Substitutions in an antibody Fv modelled against a Streptomyces Immunity 49 family protein

A lone arginine stood out among the leucines of a largely helical site on the target, an Immunity 49 family protein from Streptomyces, whose sequence here may represent a single domain. The binder was an antibody Fv. Nothing was measured at the bench, and all structures and effects on binding were computed.

Target sequence: MSPDQRLLRVLLADDQVAFERALDERLAQHRAGVGENPAPGTLLPLGAIALAALAVQVHGWDLQTRSAYLPASLLKPPAAIGS

Starting Fv: VH: QVQLVQSGAEVKKPGSSVKVSCKASGGNFNEDIIGWVRQAPGQGLEWVGSVLPAPGKPNYARKFQGRVTITADKSSNIAYMELTSLRFEDTAVYYCARYEVGLSVSPDPSFYLYMDVWGQGTTVTVSS VL: QSALTQPPSASGSPGQSVTISCTGTYNDVGDYAVISWYQQHAGKVPKLMIFEVSKRPSGVPDRFSGSKSGNTASLTVSGLQAEDEADYYCSSGDFPLLSWVFGGGTKLTVL

A model of the two together, with the target as the first chain:
């Protein structure tokens, strides 16, 4: 199971604290990997970015995670969410 | 490893309601997505709706909107499908199934679903 | 309108190959959706045969293969055996909407 697939499994549960902890760990792993031997196409953690956006969309969470990889607008639910 | 066991067969009159249960064992129910599929005699598979048990958020096929309620009880690991205002054409085998969710990041991030575990089915017969 | 179109029937003789098609539109299941295939013998529960377009679960024979080109997914059954006689359904699901669609099904007959 890939790291992103594992993070997806955590997302499915209704536990924002657990998700954000797993997200922080995933972003740290990415940062460490890029710093040692960067390869083309590995500069952005596209899976983790998609999962953070998905978490906001599915749960309506206001994510507290801060990272240069995560745009600020992605971390908050839309102001007007239809019921 | 994951198993889904459904409630027993039901015989119902038109205009009444039925509630089918689906108990999950093995795995982690809070991370499971449960879908409901029916099959009328001699017909194909028809999606009824799905529920994400942890948030409890369902989605229903348009055909069943207003008549179906799909819920999940995280404490008992049981999902339910209730269908109201029963008609003769609602006679079918009703299955629950667990979705597995995957992420593909190439070429662009996308999420996909497939039903990897199925319950044994519950026959609902609507007759006068 | 979200529909996956399958031929209603297909047939082949033992040892031959048969391909079952599943056609949708970009907006229905699109190239973003991942097709899965289910086998159902008469009176039995459906069984997952192919997921993620071409992957086989453990225990599914390698004579079952899947592919996709454009808006058409294909299930190929090679080395046809009598036990392959069943109904076959393609499907796709959208997450996070949790919407789902099945094709109409194909009855595979082994001659």
């Amino acid at each position: 199971m890939s790291p992103d697939q594992r993070l997806l499994r955590v997302l499915l549960a209704d536990d924002q604290v657990a998700f954000e902890r797993a997200l922080d760990e995933r972003l740290a792993q990415h940062r460490a990997g890029v710093g040692e031997n960067p390869a083309p196409g590995t500069l952005l953690p596209l899976g983790a970015i998609a999962l953070a956006a998905l978490a906001v969309q599915v749960h309506g969470w206001d994510l507290q995670t801060r990272s240069a990889y995560l745009p600020a607008s992605l971390l908050k639910p839309p102001a007007a969410i239809g019921s | 490893q994951v198993q889904l066991v459904q409630s027993g067969a039901e015989v119902k009159k038109p205009g009444s309601s039925v509630k089918v249960s689906c108990k999950a064992s093995g795995g982690n129910f809070n991370e499971d997505i449960i879908g409901w599929v029916r099959q009328a005699p001699g017909q194909g598979l028809e999606w009824v709706g799905s529920v994400l048990p942890a948030p409890g958020k369902p989605n229903y096929a348009r055909k069943f909107q207003g008549r179906v309620t799909i819920t999940a009880d995280k404490s008992s690991n049981i999902a339910y499908m209730e269908l109201t205002s029963l008609r003769f054409e609602d006679t079918a085998v009703y299955y629950c199934a667990r979705y597995e969710v995957g992420l593909s990041v190439s070429p662009d991030p996308s999420f996909y679903l497939y039903m990897d575990v199925w319950g044994q089915g519950t026959t609902v017969t609507v007759s006068s | 309108q979200s529909a996956l179109t399958q031929p209603p029937s297909a047939s082949g003789s033992p040892g031959q190959s048969v391909t079952i098609s599943c056609t949708g539109t970009y907006n229905d299941v699109g190239d973003y959706a991942v097709i899965s295939w289910y086998q159902q013998h008469a009176g039995k529960v459906p069984k997952l045969m192919i997921f993620e377009v071409s992957k086989r679960p453990s225990g599914v024979p390698d004579r079952f293969s899947g592919s996709k080109s454009g808006n058409t997914a294909s299930l190929t059954v090679s080395g046809l055996q009598a036990e392959d006689e069943a109904d076959y359904y393609c499907s796709s699901g959208d997450f996070p909407l949790l919407s789902w669609v099945f094709g109409g099904g194909t009855k595979l007959t082994v001659l």

Heavy- and light-chain residues carry the prefixes H: and L:, and target residues carry none. Numbering runs sequentially along each chain and follows no antibody scheme. Each mutant was made from, and compared with, the parent sequence, meaning the best design up to that point.

In the starting model, CDR-H3 lay across two helical stretches of the target. H:Glu100 formed a salt bridge with the arginine, Arg9, and the H:Val101 backbone hydrogen-bonded to Gln5. H:Leu103, H:Pro109 and H:Phe111 covered a mostly nonpolar surface that included Leu8, Leu46, Gly47, Ala50, Leu51 and Leu54. From CDR-L3, L:Phe95 and L:Pro96 extended the coverage to Leu12, Gln57 and Val58.

The first mutant combined H:Asn30Tyr, H:Gly102Asn, H:Leu103Tyr and L:Pro96Tyr, and was predicted to be detrimental to binding. It could not be placed reliably on the target. In the parent sequence, H:Asn30 and H:Gly102 had only grazed the surface, whereas H:Leu103 had rested against Asp4, Gly47 and Leu51, and L:Pro96 against Leu54, Gln57 and Val58. Tyrosines may have been too bulky for these two occupied positions, although no single substitution could be blamed.

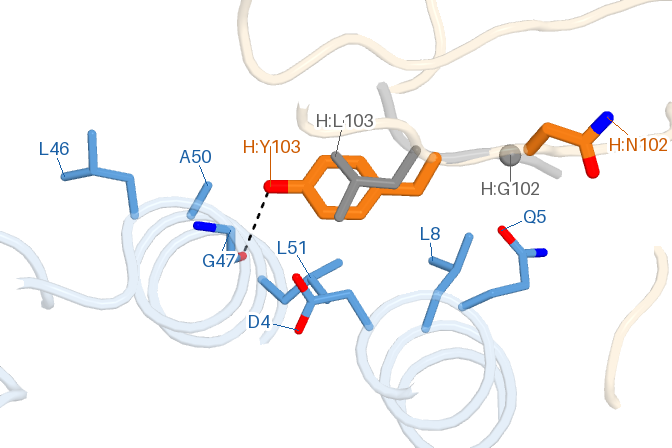
H:Leu103Tyr and H:Gly102Asn near Asp4, Gln5, Leu8, Gly47 and Leu51, with old side chains in gray, new ones in orange and target residues in blue. Dashes in these pictures mark polar contacts in a single prediction; a bond that most other predictions lack is treated as absent in the text.

The modelled interaction of the H:Glu100Gln, H:Pro109Lys mutant lost strength against the parent sequence. No dependable pose emerged. Glutamine kept the approximate shape of glutamate but lacked the charge that had paired with Arg9, while lysine brought a charge to a position that had faced nonpolar Leu46 and Ala50. Either mismatch could have accounted for the loss.

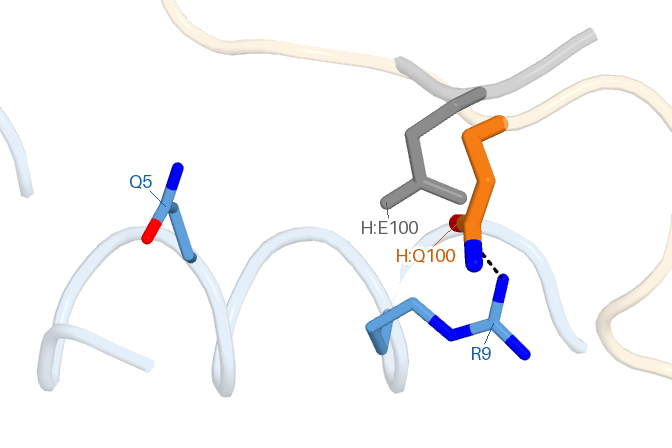
H:Glu100Gln with target Gln5 and Arg9.

When H:Gly102Arg was applied, predicted binding went up. The glycine had made only glancing contact with Gln5 and Leu8, but the arginine packed against Gln5, offering a long side chain where there had been none. Elsewhere, H:Ile33 met Leu12, H:Pro55 met Asp14, and H:Lys57 gained a hydrogen bond to the Val58 backbone, while L:Pro96 lost its contact with Val58. The benefit may therefore have come partly from a resettling of the whole Fv. This mutant became the parent sequence.

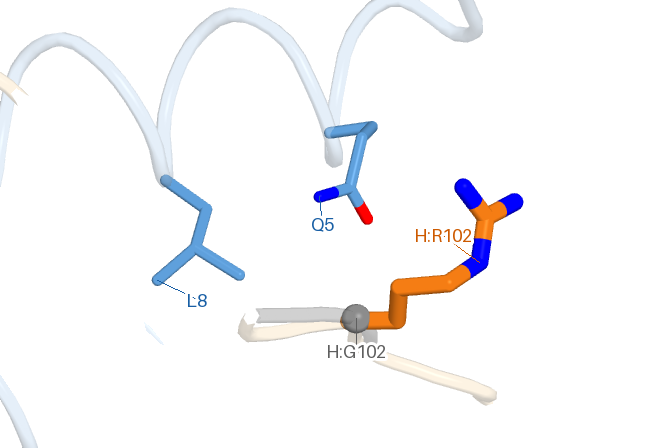
H:Gly102Arg with target Gln5 and Leu8.

The computed effect on affinity of H:Val101Ala with H:Leu103Ile was beneficial. Alanine gave up the valine's packing on Leu8 but kept the hydrogen bond to Gln5, which needed only the backbone. At H:103, leucine had by then been touching Gly47 and Leu51; isoleucine touched Asp4, Leu8 and Leu51, and preserved that position's own backbone bond to Gln5. L:Phe95 also reached Leu8, and H:Pro55 reached His59. Trimming one side chain may have let its neighbours close around Leu8, but the two substitutions were not separated. Both were carried forward.

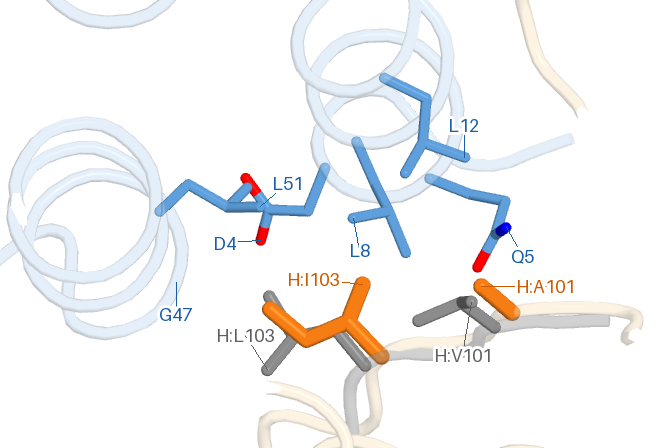
H:Leu103Ile and H:Val101Ala with target Asp4, Gln5, Leu8 and Leu51.

Carrying H:Ala54Gln, H:Pro55Gln, H:Ile103Trp and H:Pro109Leu, the Fv was expected to attach much less firmly. Its position on the target became uncertain. The small CDR-H2 residues H:Ala54 and H:Pro55 had together covered Ala13, Asp14 and His59, while H:Ile103 and H:Pro109 had fitted against the helices. Every replacement was larger than the original, so crowding was a plausible cause, particularly where tryptophan had to fit between Leu8 and Leu51.

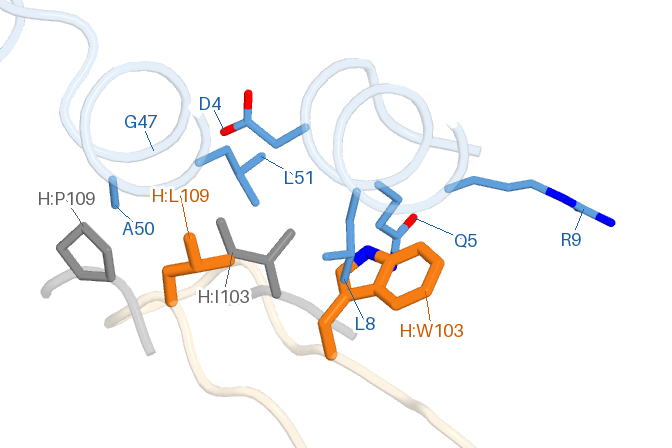
H:Ile103Trp and H:Pro109Leu with target Asp4, Gln5, Leu8, Ala50 and Leu51.

Taken together, H:Lys57Met and H:Ile103Gln appeared strongly to disfavor binding in the model. The complex had no convincing arrangement. Methionine lacked the amino group with which lysine could donate a hydrogen bond to the Val58 backbone, and glutamine put a polar amide where isoleucine had met Leu8 and Leu51. Since glutamine is far smaller than tryptophan, the result suggested that polarity at H:103 might matter as well as bulk, though the lysine was lost at the same time.

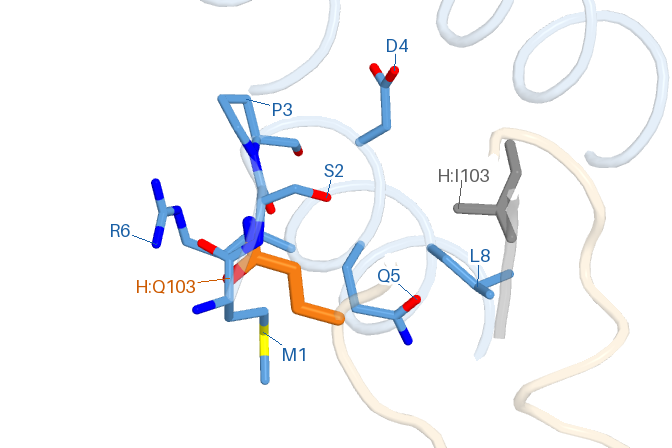
H:Ile103Gln, with the mutant overlaid on the earlier design's pose, near target Asp4, Gln5 and Leu8.

The H:Pro55Arg, H:Ala101Tyr mutant was evaluated, and the predicted verdict was severely detrimental. No trustworthy pose was obtained. H:Pro55 had lain against Asp14 and His59, and the prospect of pairing an arginine with that aspartate did not rescue the mutant. Tyrosine placed a large ring at a position whose backbone had bonded to Gln5, and may have pushed the loop away from the helix.

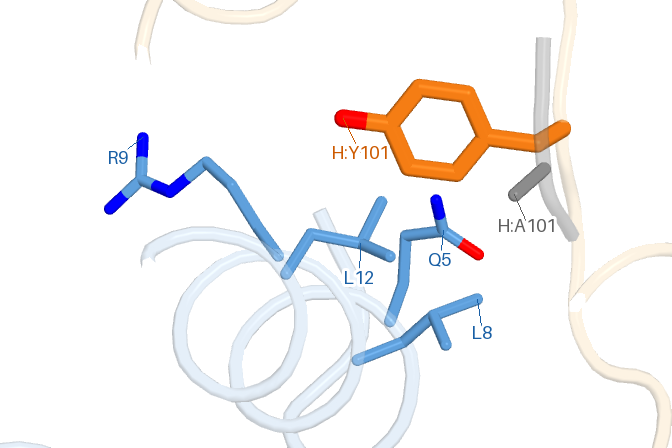
H:Ala101Tyr with target Gln5, Leu8, Arg9 and Leu12.

The interaction computed for H:Phe111Glu with L:Phe95Trp was far weaker than that of the parent sequence. Its geometry was left undefined. H:Phe111 had covered Ala50, Leu51 and Leu54, and L:Phe95 had covered Leu8, Leu12 and Leu54, so both lay at the heart of the hydrophobic patch. Burying a carboxylate there without a partner would be costly, and the larger tryptophan ring may have added strain.

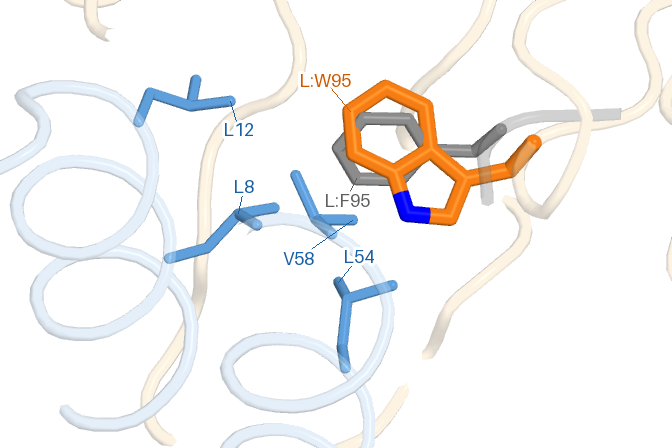
L:Phe95Trp, with the mutant superimposed on the earlier design's pose, beside target Leu8, Leu12, Leu54 and Val58.

With H:Leu113Ile applied, predicted binding stayed essentially flat. Neither residue at this CDR-H3 position made a persistent contact with the target, consistent with an exchange of isomers having little effect. The parent sequence was retained.

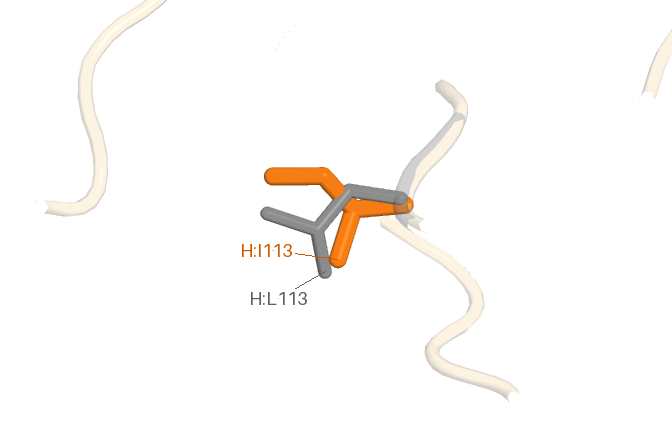
H:Leu113Ile, with no target residue near enough to be drawn.

The expected effect on affinity of H:Asn30Phe, H:Glu31Val, H:Phe111Leu and L:Phe95Glu was highly detrimental. The mutant could not be positioned with confidence. H:Glu31 in CDR-H1 had by this stage formed its own salt bridge to Arg9, which valine could not replace. Glutamate at L:95 would have faced the target's leucines, and leucine at H:111 offered less surface than the ring it replaced. H:Asn30 had been peripheral. With so many plausible causes, the result did not establish whether H:111 had to be aromatic.

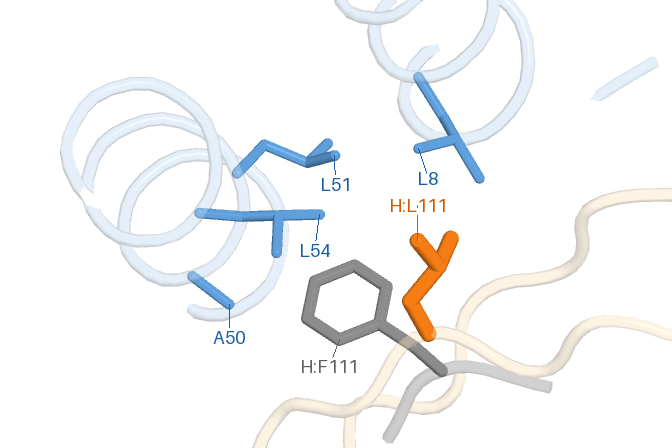
H:Phe111Leu, with the mutant laid over the earlier design's pose, beside target Leu8, Ala50, Leu51 and Leu54.

Carrying H:Arg102Lys and H:Pro109Val, the Fv was predicted to attach about as firmly as before. Lysine only brushed Gln5 and Leu8, where arginine had packed on Gln5, and valine took over the proline's contacts with Leu46 and Ala50. A compact nonpolar residue thus seemed an adequate replacement at H:109, although small opposing effects could not be excluded. Neither substitution was adopted from this mutant.

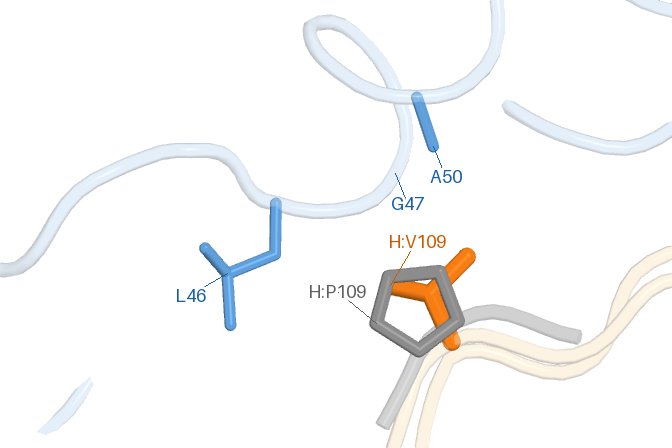
H:Pro109Val with target Leu46, Gly47 and Ala50.

In combination, H:Glu100Leu and L:Phe95Met appeared to disfavor modelled binding. The salt bridge from H:100 to Arg9 disappeared, and leucine found no steady contact in its place. Methionine kept Leu54 but lost Leu8 and Leu12, and H:Arg102 no longer packed on Gln5. Both mutants lacking the H:100 carboxylate had now fared worse, which supported a role for the charge, although each carried a second substitution.

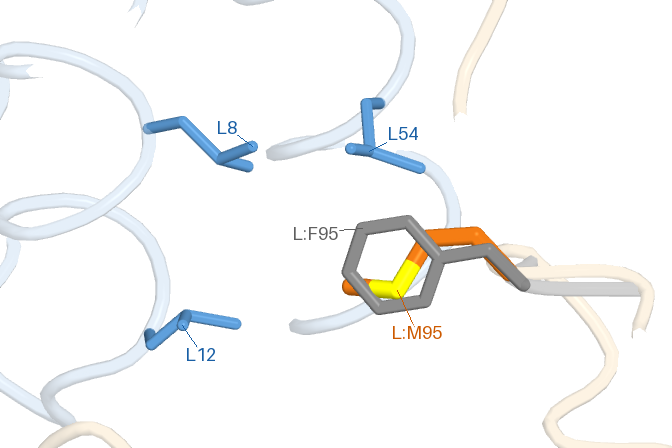
L:Phe95Met with target Leu8, Leu12 and Leu54.

The H:Lys57Arg mutant was evaluated, and the computed verdict was inconsequential. Arginine made the same hydrogen bond to the Val58 backbone as lysine had, suggesting that either long donor could serve. Lysine was kept.

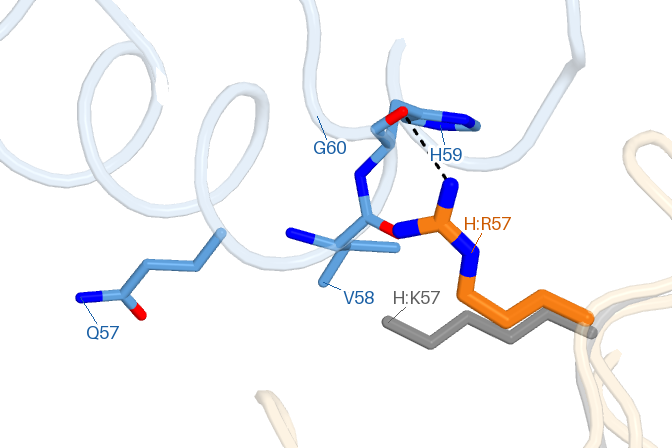
H:Lys57Arg with target Gln57, Val58 and His59.

The predicted interaction of the H:Ala54Gly, H:Leu113Ile mutant gained strength over the parent sequence. Alanine had packed on Ala13 and Asp14, whereas glycine lay only lightly against these and Leu12. H:113 remained out of contact. Because H:Leu113Ile alone had been neutral in the same background, the glycine was the likelier source of the gain. The contacts did not explain it, though added backbone freedom in CDR-H2 was one possibility. Both substitutions entered the parent sequence.

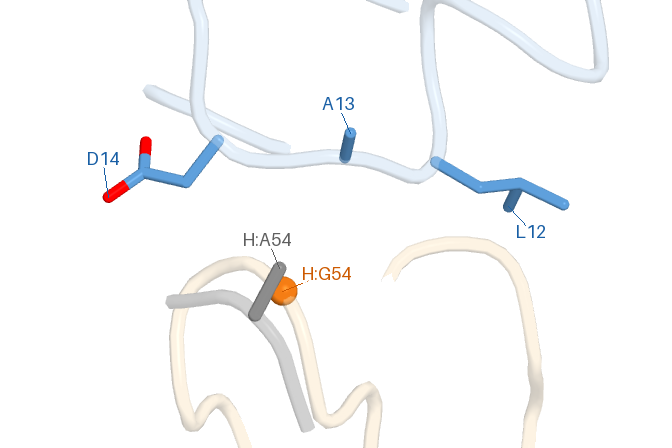
H:Ala54Gly with target Leu12, Ala13 and Asp14.

When H:Asn30Arg and H:Pro55Ser were applied, computed binding stayed about level. Arginine, like asparagine, merely skimmed Leu12 and Ala13. Serine kept the contact with Asp14 and lost the one with His59, which therefore seemed dispensable. The parent sequence was unchanged.

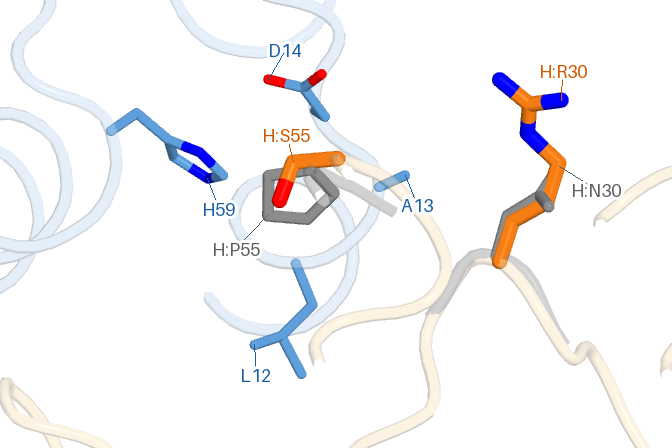
H:Pro55Ser and H:Asn30Arg with target Leu12, Ala13, Asp14 and His59.

For H:Asn30Arg alone, no appreciable effect on affinity was expected. Contact with Leu12 and Ala13 again stayed marginal, as would suit a position at the rim of the interface, and the mutant was set aside.

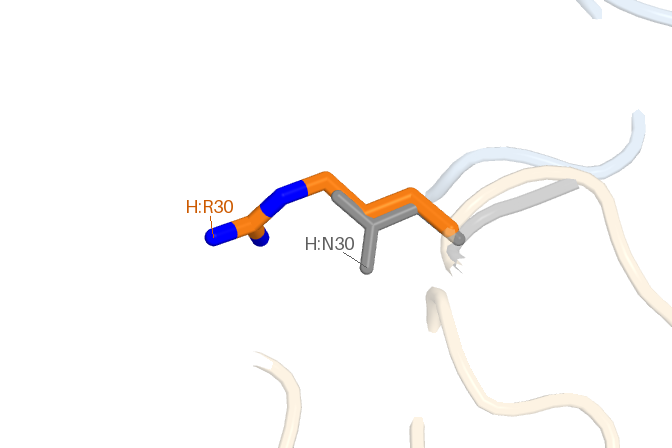
H:Asn30Arg, with no target residue within drawing range.

Carrying H:Asn30Arg, H:Pro109Val, L:Phe95Leu and L:Trp100Glu, the Fv was predicted to attach more firmly. H:Arg30 remained peripheral, and H:Val109 preserved the contacts with Leu46 and Ala50. L:Leu95 gave up Leu12 but, unlike methionine, held both Leu8 and Leu54. H:Phe111 gained Leu8, perhaps using room left by the smaller neighbour, and L:Pro96 stopped packing on Gln57. Neither tryptophan nor glutamate at L:100 touched the target consistently. The earlier neutral results with the heavy-chain substitutions pointed toward the light-chain pair, but neither of those was tested alone. All four were kept.

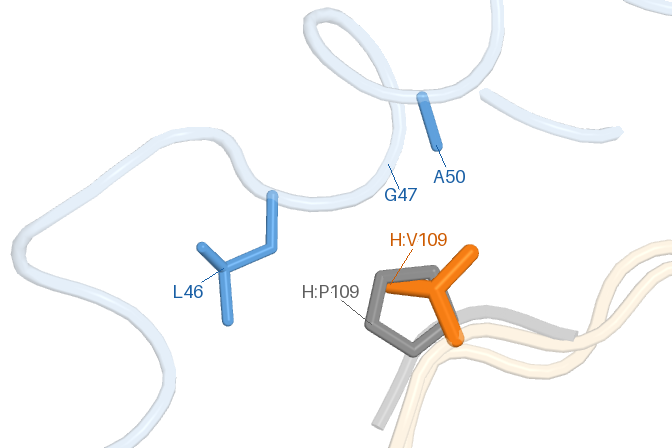
H:Pro109Val with target Leu46, Gly47 and Ala50.

This mutant was the best design overall. Its predicted binding was far better than that of the starting Fv, and its interface was modelled with moderate confidence.

Final Fv: VH: QVQLVQSGAEVKKPGSSVKVSCKASGGNFREDIIGWVRQAPGQGLEWVGSVLPGPGKPNYARKFQGRVTITADKSSNIAYMELTSLRFEDTAVYYCARYEARISVSPDVSFYIYMDVWGQGTTVTVSS VL: QSALTQPPSASGSPGQSVTISCTGTYNDVGDYAVISWYQQHAGKVPKLMIFEVSKRPSGVPDRFSGSKSGNTASLTVSGLQAEDEADYYCSSGDLPLLSEVFGGGTKLTVL

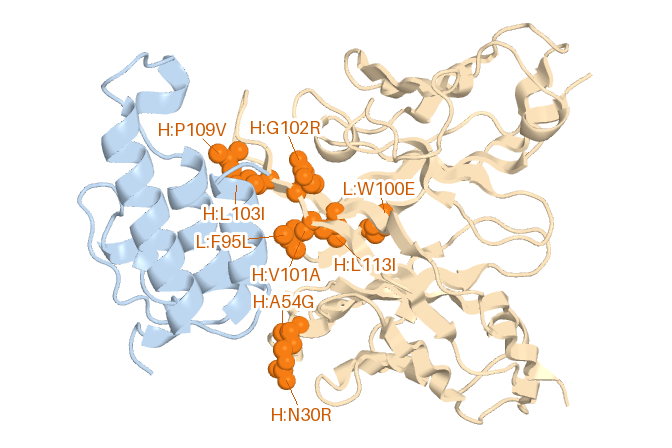
The whole final complex, with the target in pale blue, the Fv in pale orange and side chains that differ from the start as orange spheres.

The predictions favored close-fitting nonpolar side chains over the target's leucine-rich helices: isoleucine at H:103 against Leu8, Gly47 and Leu51, valine or proline at H:109 against Leu46 and Ala50, phenylalanine at H:111, and leucine or phenylalanine at L:95 against Leu8 and Leu54. Around this core they favored glutamates at H:31 and H:100 for Arg9, and backbone hydrogen bonds from H:101 and H:103 to Gln5, with a small side chain at H:101 and a long basic one at H:102. Glycine was preferred at H:54, beside the Ala13–Asp14 loop. H:Ile33 on Leu12, H:Leu52 on Val58, and L:Pro96, which lay on Leu54 and made a backbone hydrogen bond with Gln57, completed the final footprint, while H:30 and H:113 seemed to matter little. With the caution that every losing mutant carried several substitutions, the predictions argued against removing the acidic partners of Arg9, placing charged or polar groups on the hydrophobic patch, and forcing tyrosine or tryptophan into H:101, H:103, L:95 or L:96.